User: The target is the calcineurin-like phosphoesterase domain-containing protein from Pleosporaceae.
Target sequence: MPLFTPQFQIVSDLHLETPLTTPQYTSFRLNFQANNLILLGDIGLVVNCRLFDFLRRTLEQNRGCRVFYILGNHEPYQTTYEQAHGLLRDFEQDAKEAFGGRFKFLCRDRYVVDKNITILCDGLGLAKTYSGASWFLDSYTM
Starting binder sequence: MKKLFSKIKRLAIEFKGKIVEFEIITELYEDGKYRAPAYNLTGDVSTLIKQDESGRSVFINLED

Backbone model:
């Protein structure tokens, strides 16, 4: 472990909807050990309200930290991308009051974390220059 | 234990005007579990990187 709390902890592909017989939403424990958690997609399905319970627990149990959520290709399963996008924006809005704005949903945008650090989301010039359109989406579905 | 397939997710962070590009390589194994055993980094900054005990987290400290 580093001597200091790490700036970022990056987690992707938790797939809390699996296994189908005993999904992990309530049993999974994330050992959050950084100032900023980046959930880099495919965490769970937005149709399951327990995804948002997981996000609430994470924010409640780590009061000095921020959580960033980037969509993967599995979140919209059983619904639409528009609905998945809307639900994550709604949660972000609710988090402004409930969690001091410590939850950010990142989609096609730049986010200034502090004076020296900016997270670059899909659709920014750098992503298009290197890989085209898929920077913050799961690339295995190509 | 056998790997069934891999997928890659990418993240870019601008640090002090320089771009750091990070790839997380996630692998699905025959036991049905995803693991992030590997990552790649490009950019002209130093980082501290490790994985947690479960192989599910990558930790980054950016420094000049």
């Amino acid at each position: 472990m580093p001597l200091f709390t790490p700036q970022f902890q990056i987690v992707s592909d938790l797939h809390l909807e699996t296994p189908l017989t005993t999904p992990q939403y309530t049993s999974f424990r994330l050992n959050f050990q950084a100032n900023n958690l980046i959930l880099l997609g495919d965490i769970g399905l937005v149709v399951n309200c327990r995804l948002f319970d997981f996000l609430r627990r994470t924010l409640e149990q780590n009061r000095g930290c921020r959580v960033f959520y980037i969509l993967g290709n599995h979140e919209p399963y059983q619904t639409t991308y528009e609905q998945a996008h809307g639900l994550l924006r709604d949660f972000e809005q609710d988090a402004k009051e409930a969690f001091g704005g410590r939850f950010k949903f990142l989609c096609r945008d730049r986010y200034v974390v502090d004076k020296n650090i900016t997270i670059l989301c899909d659709g920014l010039g750098l992503a298009k220059t290197y890989s085209g359109a898929s920077w913050f989406l799961d690339s295995y579905t190509m | 234990m056998k790997k069934l397939f891999s997928k890659i997710k990418r993240l870019a962070i601008e640090f002090k005007g320089k771009i750091v590009e990070f790839e997380i390589i996630t692998e699905l194994y025959e036991d049905g579990k995803y693991r992030a055993p590997a990552y790649n980094l490009t950019g002209d900054v130093s980082t501290l990187i490790k994985q947690d005990e479960s192989g599910r987290s990558v930790f980054i400290n950016l420094e000049d």
Structures and outcomes alike are computed: a structure prediction model's score for the interface, not a laboratory measurement, settles whether a substitution counts as better or worse. The first candidate carries D52S/N61Q, one substitution in a loop and one in strand 5 of the binder. How does it compare with the starting design?

Advisor: Predicted binding is improved, so D52S/N61Q becomes the baseline. Binder Asn61 lies against target Pro6, and its side chain hydrogen-bonds to the backbone of Gln7. Gln61 reaches Phe4 and Thr5 instead, with a hydrogen bond to the backbone of Thr5. Binder Lys50 and Phe59 also gain contact with Phe4. The longer side chain probably helps make that shift possible. Residue 52 has no steady target contact before or after, and the pair is not separated, so the credit stays shared.

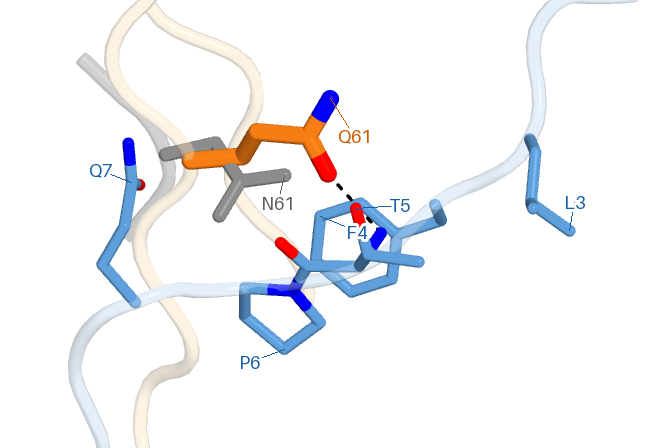
N61Q in close-up, with the old side chain in gray, the new one in orange and target residues Leu3, Phe4, Thr5, Pro6 and Gln7 in blue. The close-ups each come from a single predicted structure, whose polar contacts are dashed; the text goes by what most predictions agree on, which may be fewer bonds.

User: Next comes F5L/K16R, which changes strand 1 and the loop just after it. What is the prediction?

Advisor: A large predicted loss; the baseline stays. The edited positions don't explain it. Neither Phe5 nor Leu5 has a steady target contact here, and Arg16 keeps what Lys16 has: a backbone hydrogen bond with target Asn116 and contact with that residue. What changes is the pose. Binder Ile13 loses target Phe8, while Leu48 and Lys50 lose Phe4. Small gains by Glu14, Ile19 and Ile24 do not make up for this in the score, and the contacts don't show which substitution is responsible.

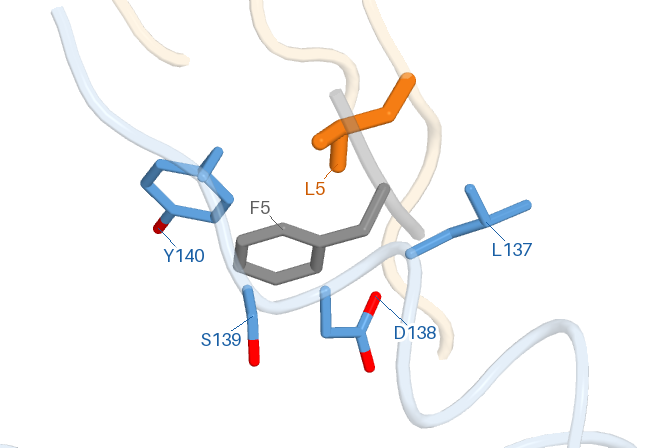
F5L in close-up, with target residues Leu137, Asp138, Ser139 and Tyr140.

User: What about S6K/K7S, two neighbors in strand 1, which in effect move the lysine along by one place?

Advisor: This candidate scores above the baseline and replaces it. Lys7 forms salt bridges with target Asp13 and Asp42 and a hydrogen bond to Asn73. Ser7 keeps only a hydrogen bond to Asp13, and Lys6 just grazes Tyr130. Elsewhere, binder Ile8 gains backbone pairing with Lys128, and Lys9 newly meets Ser12 and Ala127. One plausible reading is that Lys9, which also bridges Asp13 and Asp42, already supplies positive charge here, so a small polar residue is enough at position 7. The two substitutions are not tested apart.

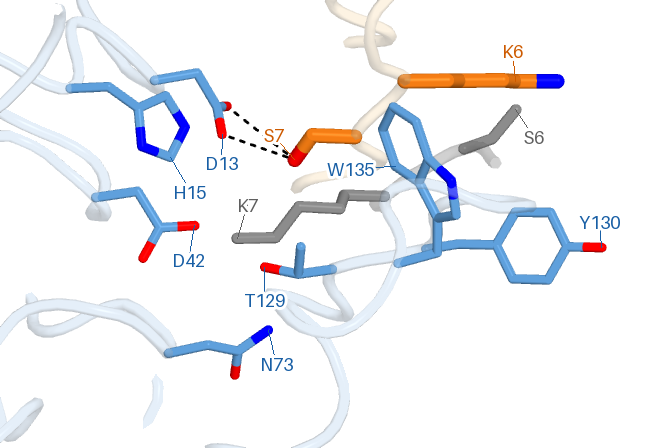
K7S and S6K in close-up, with target residues Asp13, His15, Asp42, Asn73, Thr129, Tyr130 and Trp135.

User: Now K9Q/K16L, which removes a lysine from strand 1 and another from the following loop. Better or worse?

Advisor: It is predicted to be strongly deleterious, and the baseline is kept. In the baseline, Lys9 makes salt bridges with Asp13 and Asp42 and lies along Ser12, Leu40, Gly41 and Ala127. Lys16 pairs through its backbone with Asn116. The model does not settle on a reliable placement for the candidate, so there are no new contacts to compare. Glutamine cannot replace the charge of Lys9, but whether that, the greasy Leu16 or the combination does the damage is left open.

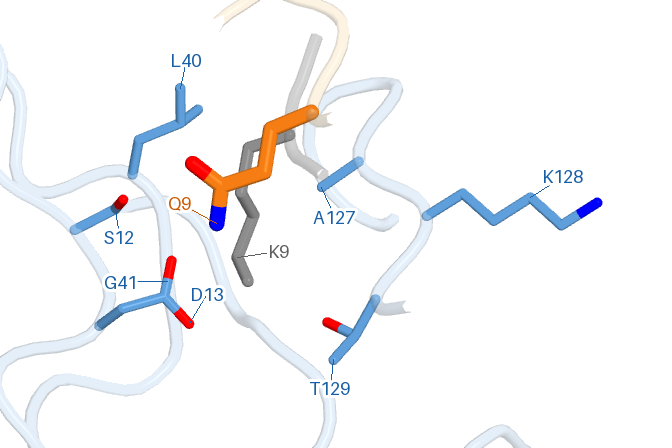
K9Q in close-up, the variant laid onto the earlier design's pose, with target residues Ser12, Asp13, Leu40, Gly41, Ala127, Lys128 and Thr129.

User: T26E is a single substitution in strand 2. What does it do?

Advisor: Predicted binding is greatly reduced, so Thr26 stays. Thr26 sits against target Asp13. Glu26 remains beside it, but now two negative charges face each other, and their repulsion is the likely problem. Nearby, Ser7 loses its hydrogen bond to Asp13, and Lys9 loses Ser12 and Ala127. Binder Phe22 picks up Ile10, which doesn't rescue the score.

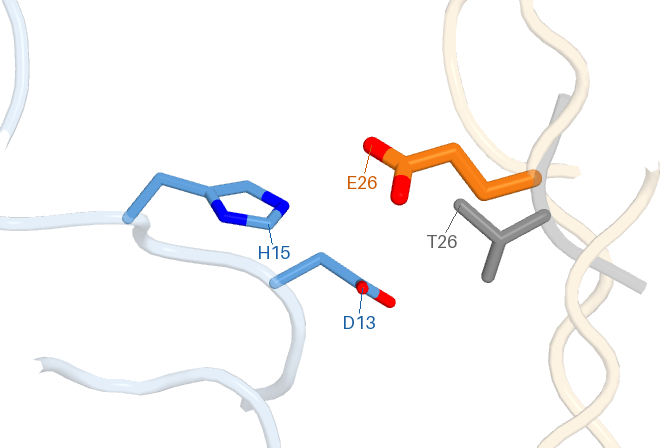
T26E in close-up, the old binder laid onto the new pose, with target residues Asp13 and His15.

User: K16N/R56K changes two loop positions. How does that pair fare?

Advisor: It scores below the baseline, which remains in place. Locally, little seems to be lost. Asn16 keeps the backbone hydrogen bond with Asn116 and adds another hydrogen bond to that residue. Lys56 keeps the light touches that Arg56 makes with Ile10, Val11 and Leu14, missing only Phe28. The clearer losses are in strand 1, where Ile8 gives up its backbone pairing with Lys128 and Lys9 gives up Ser12 and Ala127. Why these loop changes should go with that is not evident from the contacts.

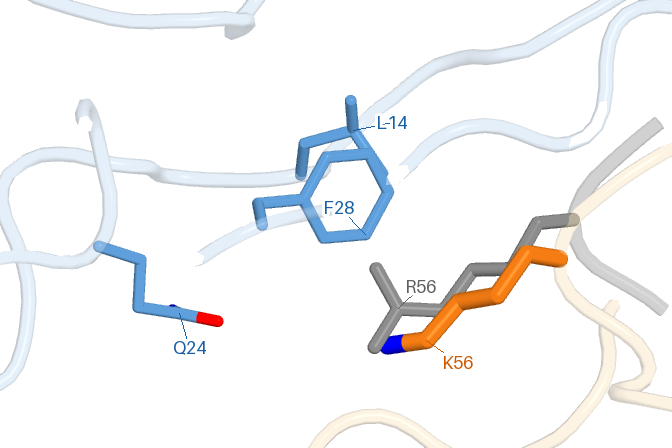
R56K in close-up, with target residues Leu14, Gln24 and Phe28.

User: Then F59Y/I60V, adjacent residues in strand 5. What is predicted?

Advisor: A predicted loss, with no change of baseline. Tyr59 keeps all of Phe59's contacts, with Phe4, Pro6, Gln9 and Gln33, and adds a hydrogen bond to the backbone of target Asn31. Val60 keeps the backbone pairing with Gln7 and Phe8 but no longer reaches Ile10. Valine is smaller than isoleucine, so a less well filled greasy contact may be part of the cause, though an effect of Tyr59 cannot be excluded.

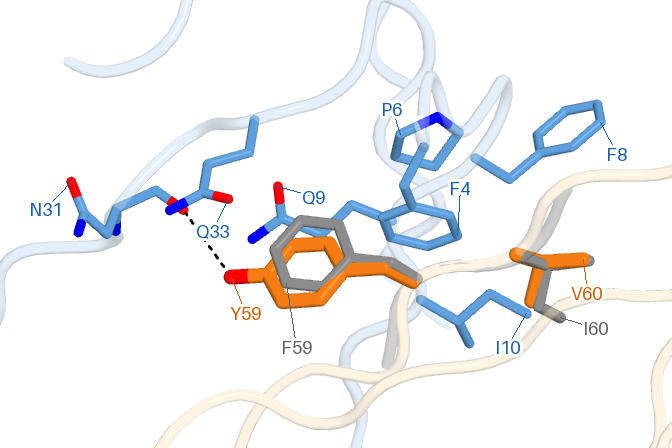
F59Y and I60V in close-up, with target residues Phe4, Pro6, Phe8, Gln9, Ile10, Asn31 and Gln33.

User: F5L returns, this time alone and on the current baseline. Does it hold up?

Advisor: No, it is predicted to be harmful, and Phe5 stays. In this baseline Phe5 does meet the target, resting against Asp13 and Leu137. Leu5 only grazes Lys128 and Thr129. The loss of a large aromatic surface is a reasonable explanation. Ile8 also loses its pairing with Lys128, and Lys9 loses Ser12 and Ala127, while binder Tyr34 gains contact and a hydrogen bond with His15.

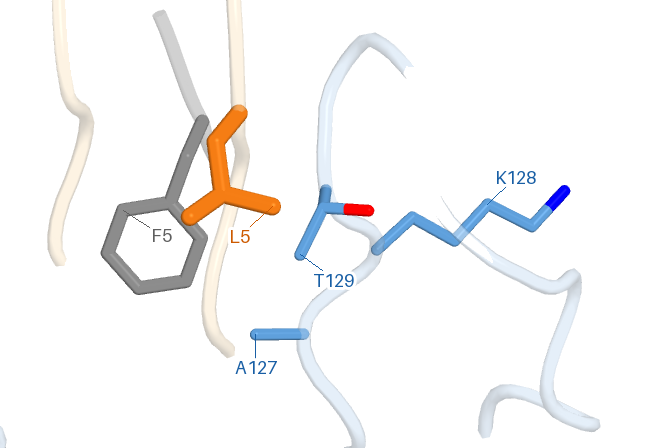
F5L alone in close-up, the old binder laid onto the new pose, with target residues Ala127, Lys128 and Thr129.

User: P37R sits in strand 3. What happens there?

Advisor: The substitution is predicted to be beneficial, and P37R joins the baseline. Neither Pro37 nor Arg37 has a steady target contact, so nothing at the site itself accounts for the gain. Further away, binder Ile24 reaches Leu40 and Leu62 reaches Ile117, while Lys9 loses some contact with Ser12 and Asp42. Those changes are mixed, and the cause remains unexplained.

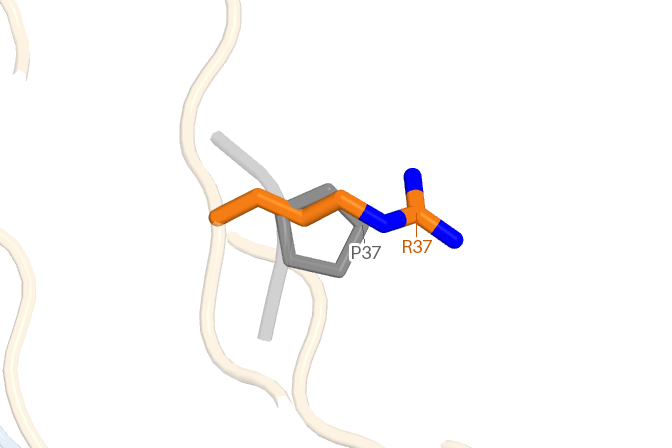
P37R in close-up, with no target residue near enough to be drawn.

User: Back to position 5, with F5Q. Can a polar side chain serve there?

Advisor: Predicted binding is reduced, so the baseline keeps Phe5. The phenylalanine now lies among Asp13, His15, Trp135 and Phe136 of the target, and Gln5 retains only a light touch on His15. Glutamine is polar and has no ring, which probably makes it a poor substitute beside Trp135 and Phe136.

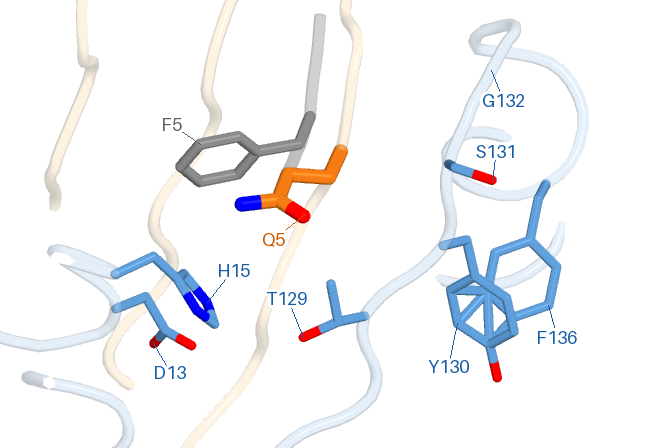
F5Q in close-up, with target residues Asp13, His15, Thr129, Tyr130, Ser131, Gly132 and Phe136.

User: K6S puts the original serine back at position 6. Does the lysine matter?

Advisor: Apparently not much: predicted binding is unchanged, and the baseline keeps Lys6. Both residues pair through the backbone with target Ser131, and Ser6 adds a further hydrogen bond to it. The shared backbone pairing may be why the swap is tolerated.

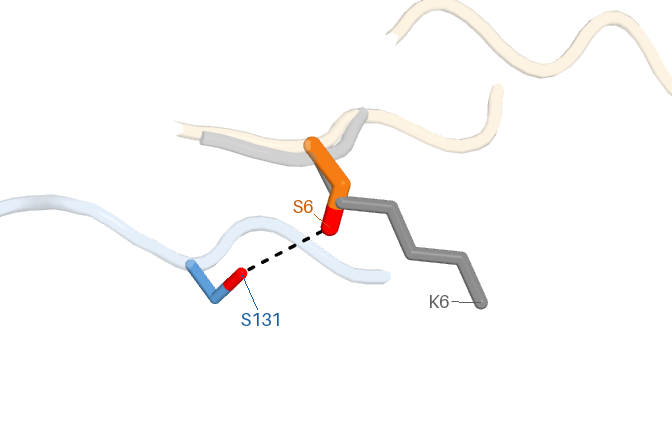
K6S in close-up, with target residue Ser131.

User: What about K6L/L28H, in strands 1 and 2?

Advisor: This one is predicted to be deleterious, and the baseline stands. Leu6 has no steady target contact, so the pairing with Ser131 is gone. Leu28 rests against target Trp135, whereas His28 turns to Asp13, touching it and hydrogen-bonding to its backbone. Phe5 also loses Asp13 and Trp135, and Leu48 loses Phe4, though Gln61 gains Gln7. Trading a greasy side chain for a more polar one beside Trp135 may contribute, but the two substitutions are not separated.

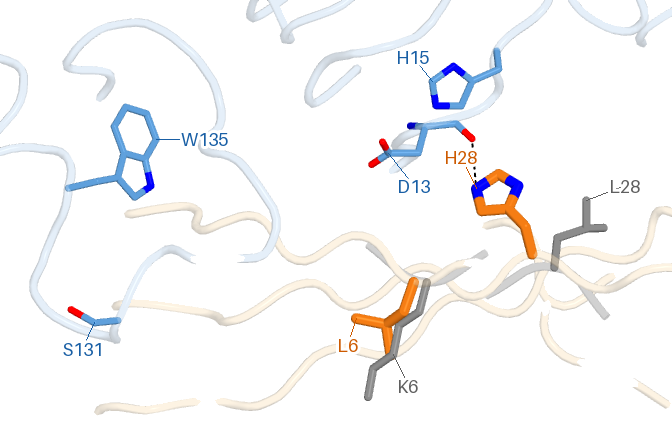
K6L and L28H in close-up, with target residues Asp13, His15, Ser131 and Trp135.

User: Y34I replaces a tyrosine in strand 3. Is the ring needed?

Advisor: The candidate scores below the baseline, so Tyr34 is retained. Its direct role looks small: Tyr34 lightly touches Asp13 and Leu14, and Ile34 has no steady contact. Isoleucine lacks both the ring and the hydroxyl, which may cost those touches. Phe5 also loses His15 and Trp135, and Leu48 loses Phe4, while Gln61 gains Gln7.

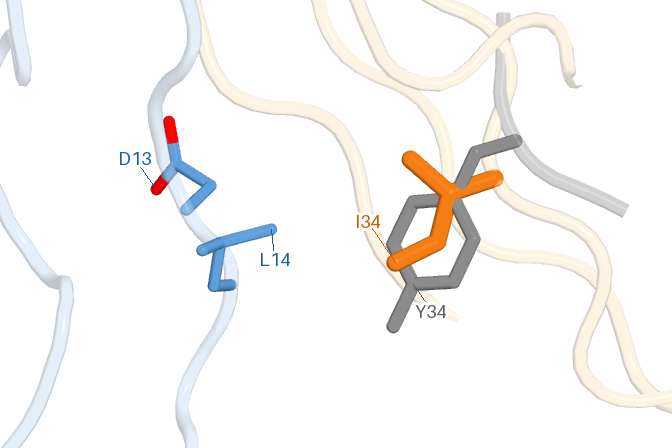
Y34I in close-up, with target residues Asp13 and Leu14.

User: R56K is now tried by itself. Same result as in the earlier pair?

Advisor: No, alone it is predicted to be neutral, and the baseline keeps Arg56. Arg56 rests against target Phe28. Lys56 does too, and adds a hydrogen bond to the backbone of Arg29. Both side chains are long and positively charged, which fits the result. This makes R56K a less likely culprit in the pair with K16N, although the baseline has changed since then.

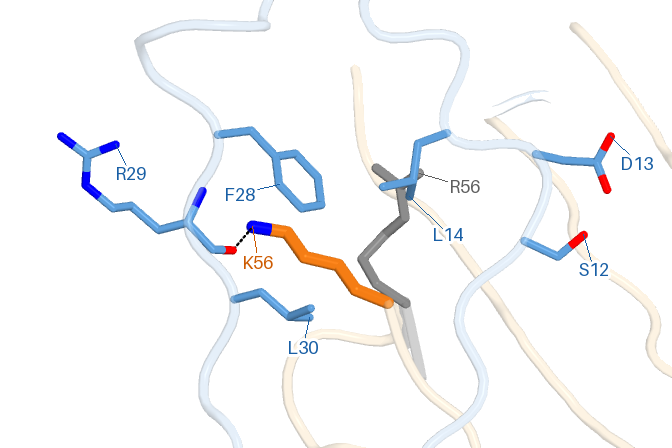
R56K alone in close-up, with target residues Ser12, Asp13, Leu14, Phe28, Arg29 and Leu30.

User: K9N removes the charge at position 9 without touching position 16. What then?

Advisor: Predicted binding is unchanged, and Lys9 remains in the baseline. That is notable, because Lys9's salt bridges with Asp13 and Asp42 disappear, as do its contacts with Gly41, Gly125, Leu126 and Ala127. Asn9 keeps Leu40, gains Lys128 and hydrogen-bonds to Ser12; its polarity may partly compensate. So losing the charge at position 9 is not enough by itself to explain the large loss with K9Q/K16L.

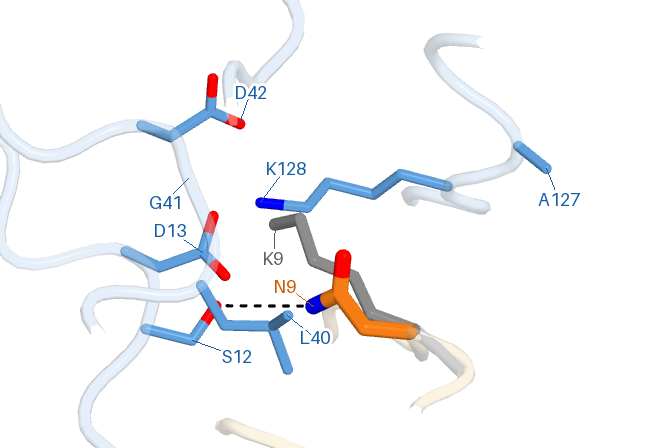
K9N in close-up, with target residues Ser12, Asp13, Leu40, Gly41, Asp42, Ala127 and Lys128.

User: And S7A/I13S, both in strand 1?

Advisor: A predicted loss, leaving the baseline as it was. Ser7 hydrogen-bonds to Asp13 and touches Tyr130; Ala7 touches Asp13 but has no side-chain polarity to bond with it. Ile13 rests against Phe8, while Ser13 hydrogen-bonds to the backbone of Thr118 instead. Either the lost polar link or the lost greasy contact could matter, and the pair doesn't tell them apart.

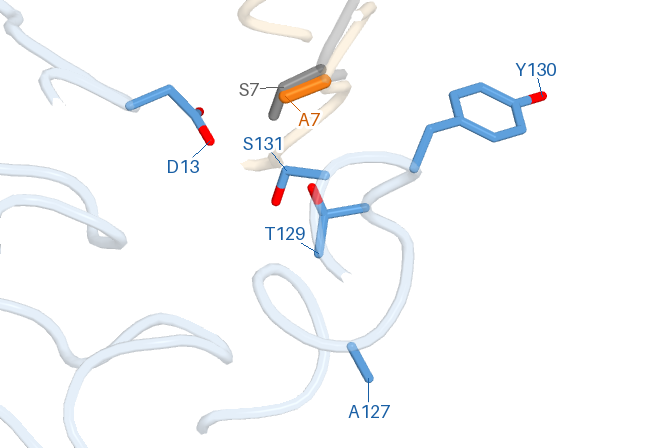
S7A in close-up, with target residues Asp13, Ala127, Thr129, Tyr130 and Ser131.

User: Which design is the overall best, and what does this target want from a binder?

Advisor: The best is the baseline carrying D52S/N61Q, S6K/K7S and P37R, with predicted binding far above the starting design.
Final binder sequence: MKKLFKSIKRLAIEFKGKIVEFEIITELYEDGKYRARAYNLTGDVSTLIKQSESGRSVFIQLED

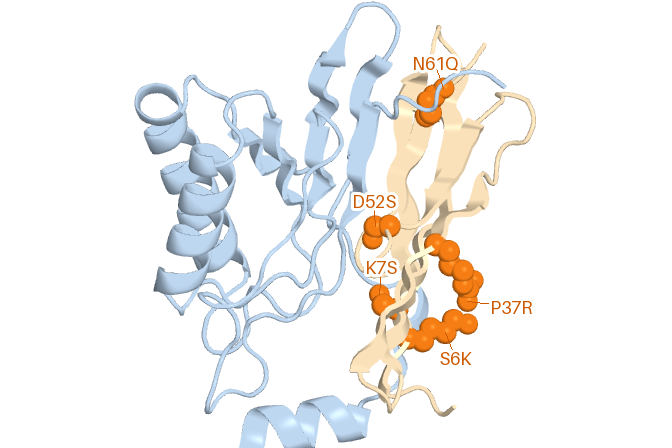
The whole final complex, target in pale blue and binder in pale orange, with the side chains that differ from the start as orange spheres.

The clearest preference is for an aromatic residue at position 5, beside target His15, Trp135 and Phe136: the predictions disfavor both leucine and glutamine there. Around Asp13, they favor avoiding negative charge, as T26E shows. Serine suits position 7, while lysine at 9 can bridge Asp13 and Asp42, though asparagine scores about the same.

Greasy side chains appear to suit positions 13, 28 and 60, facing Phe8, Trp135 and Ile10, but each was changed only alongside another residue. Gln61, near Phe4 and Thr5, carries the same doubt. Tyrosine is favored at 34 despite its light contacts. Position 6 accepts lysine or serine, both of which keep the backbone pairing with Ser131, and position 56 accepts arginine or lysine. Lys16 is best left alone for now: every candidate that changes it scores lower, always with a partner substitution. Arg37 helps in the predictions for reasons the contacts don't reveal.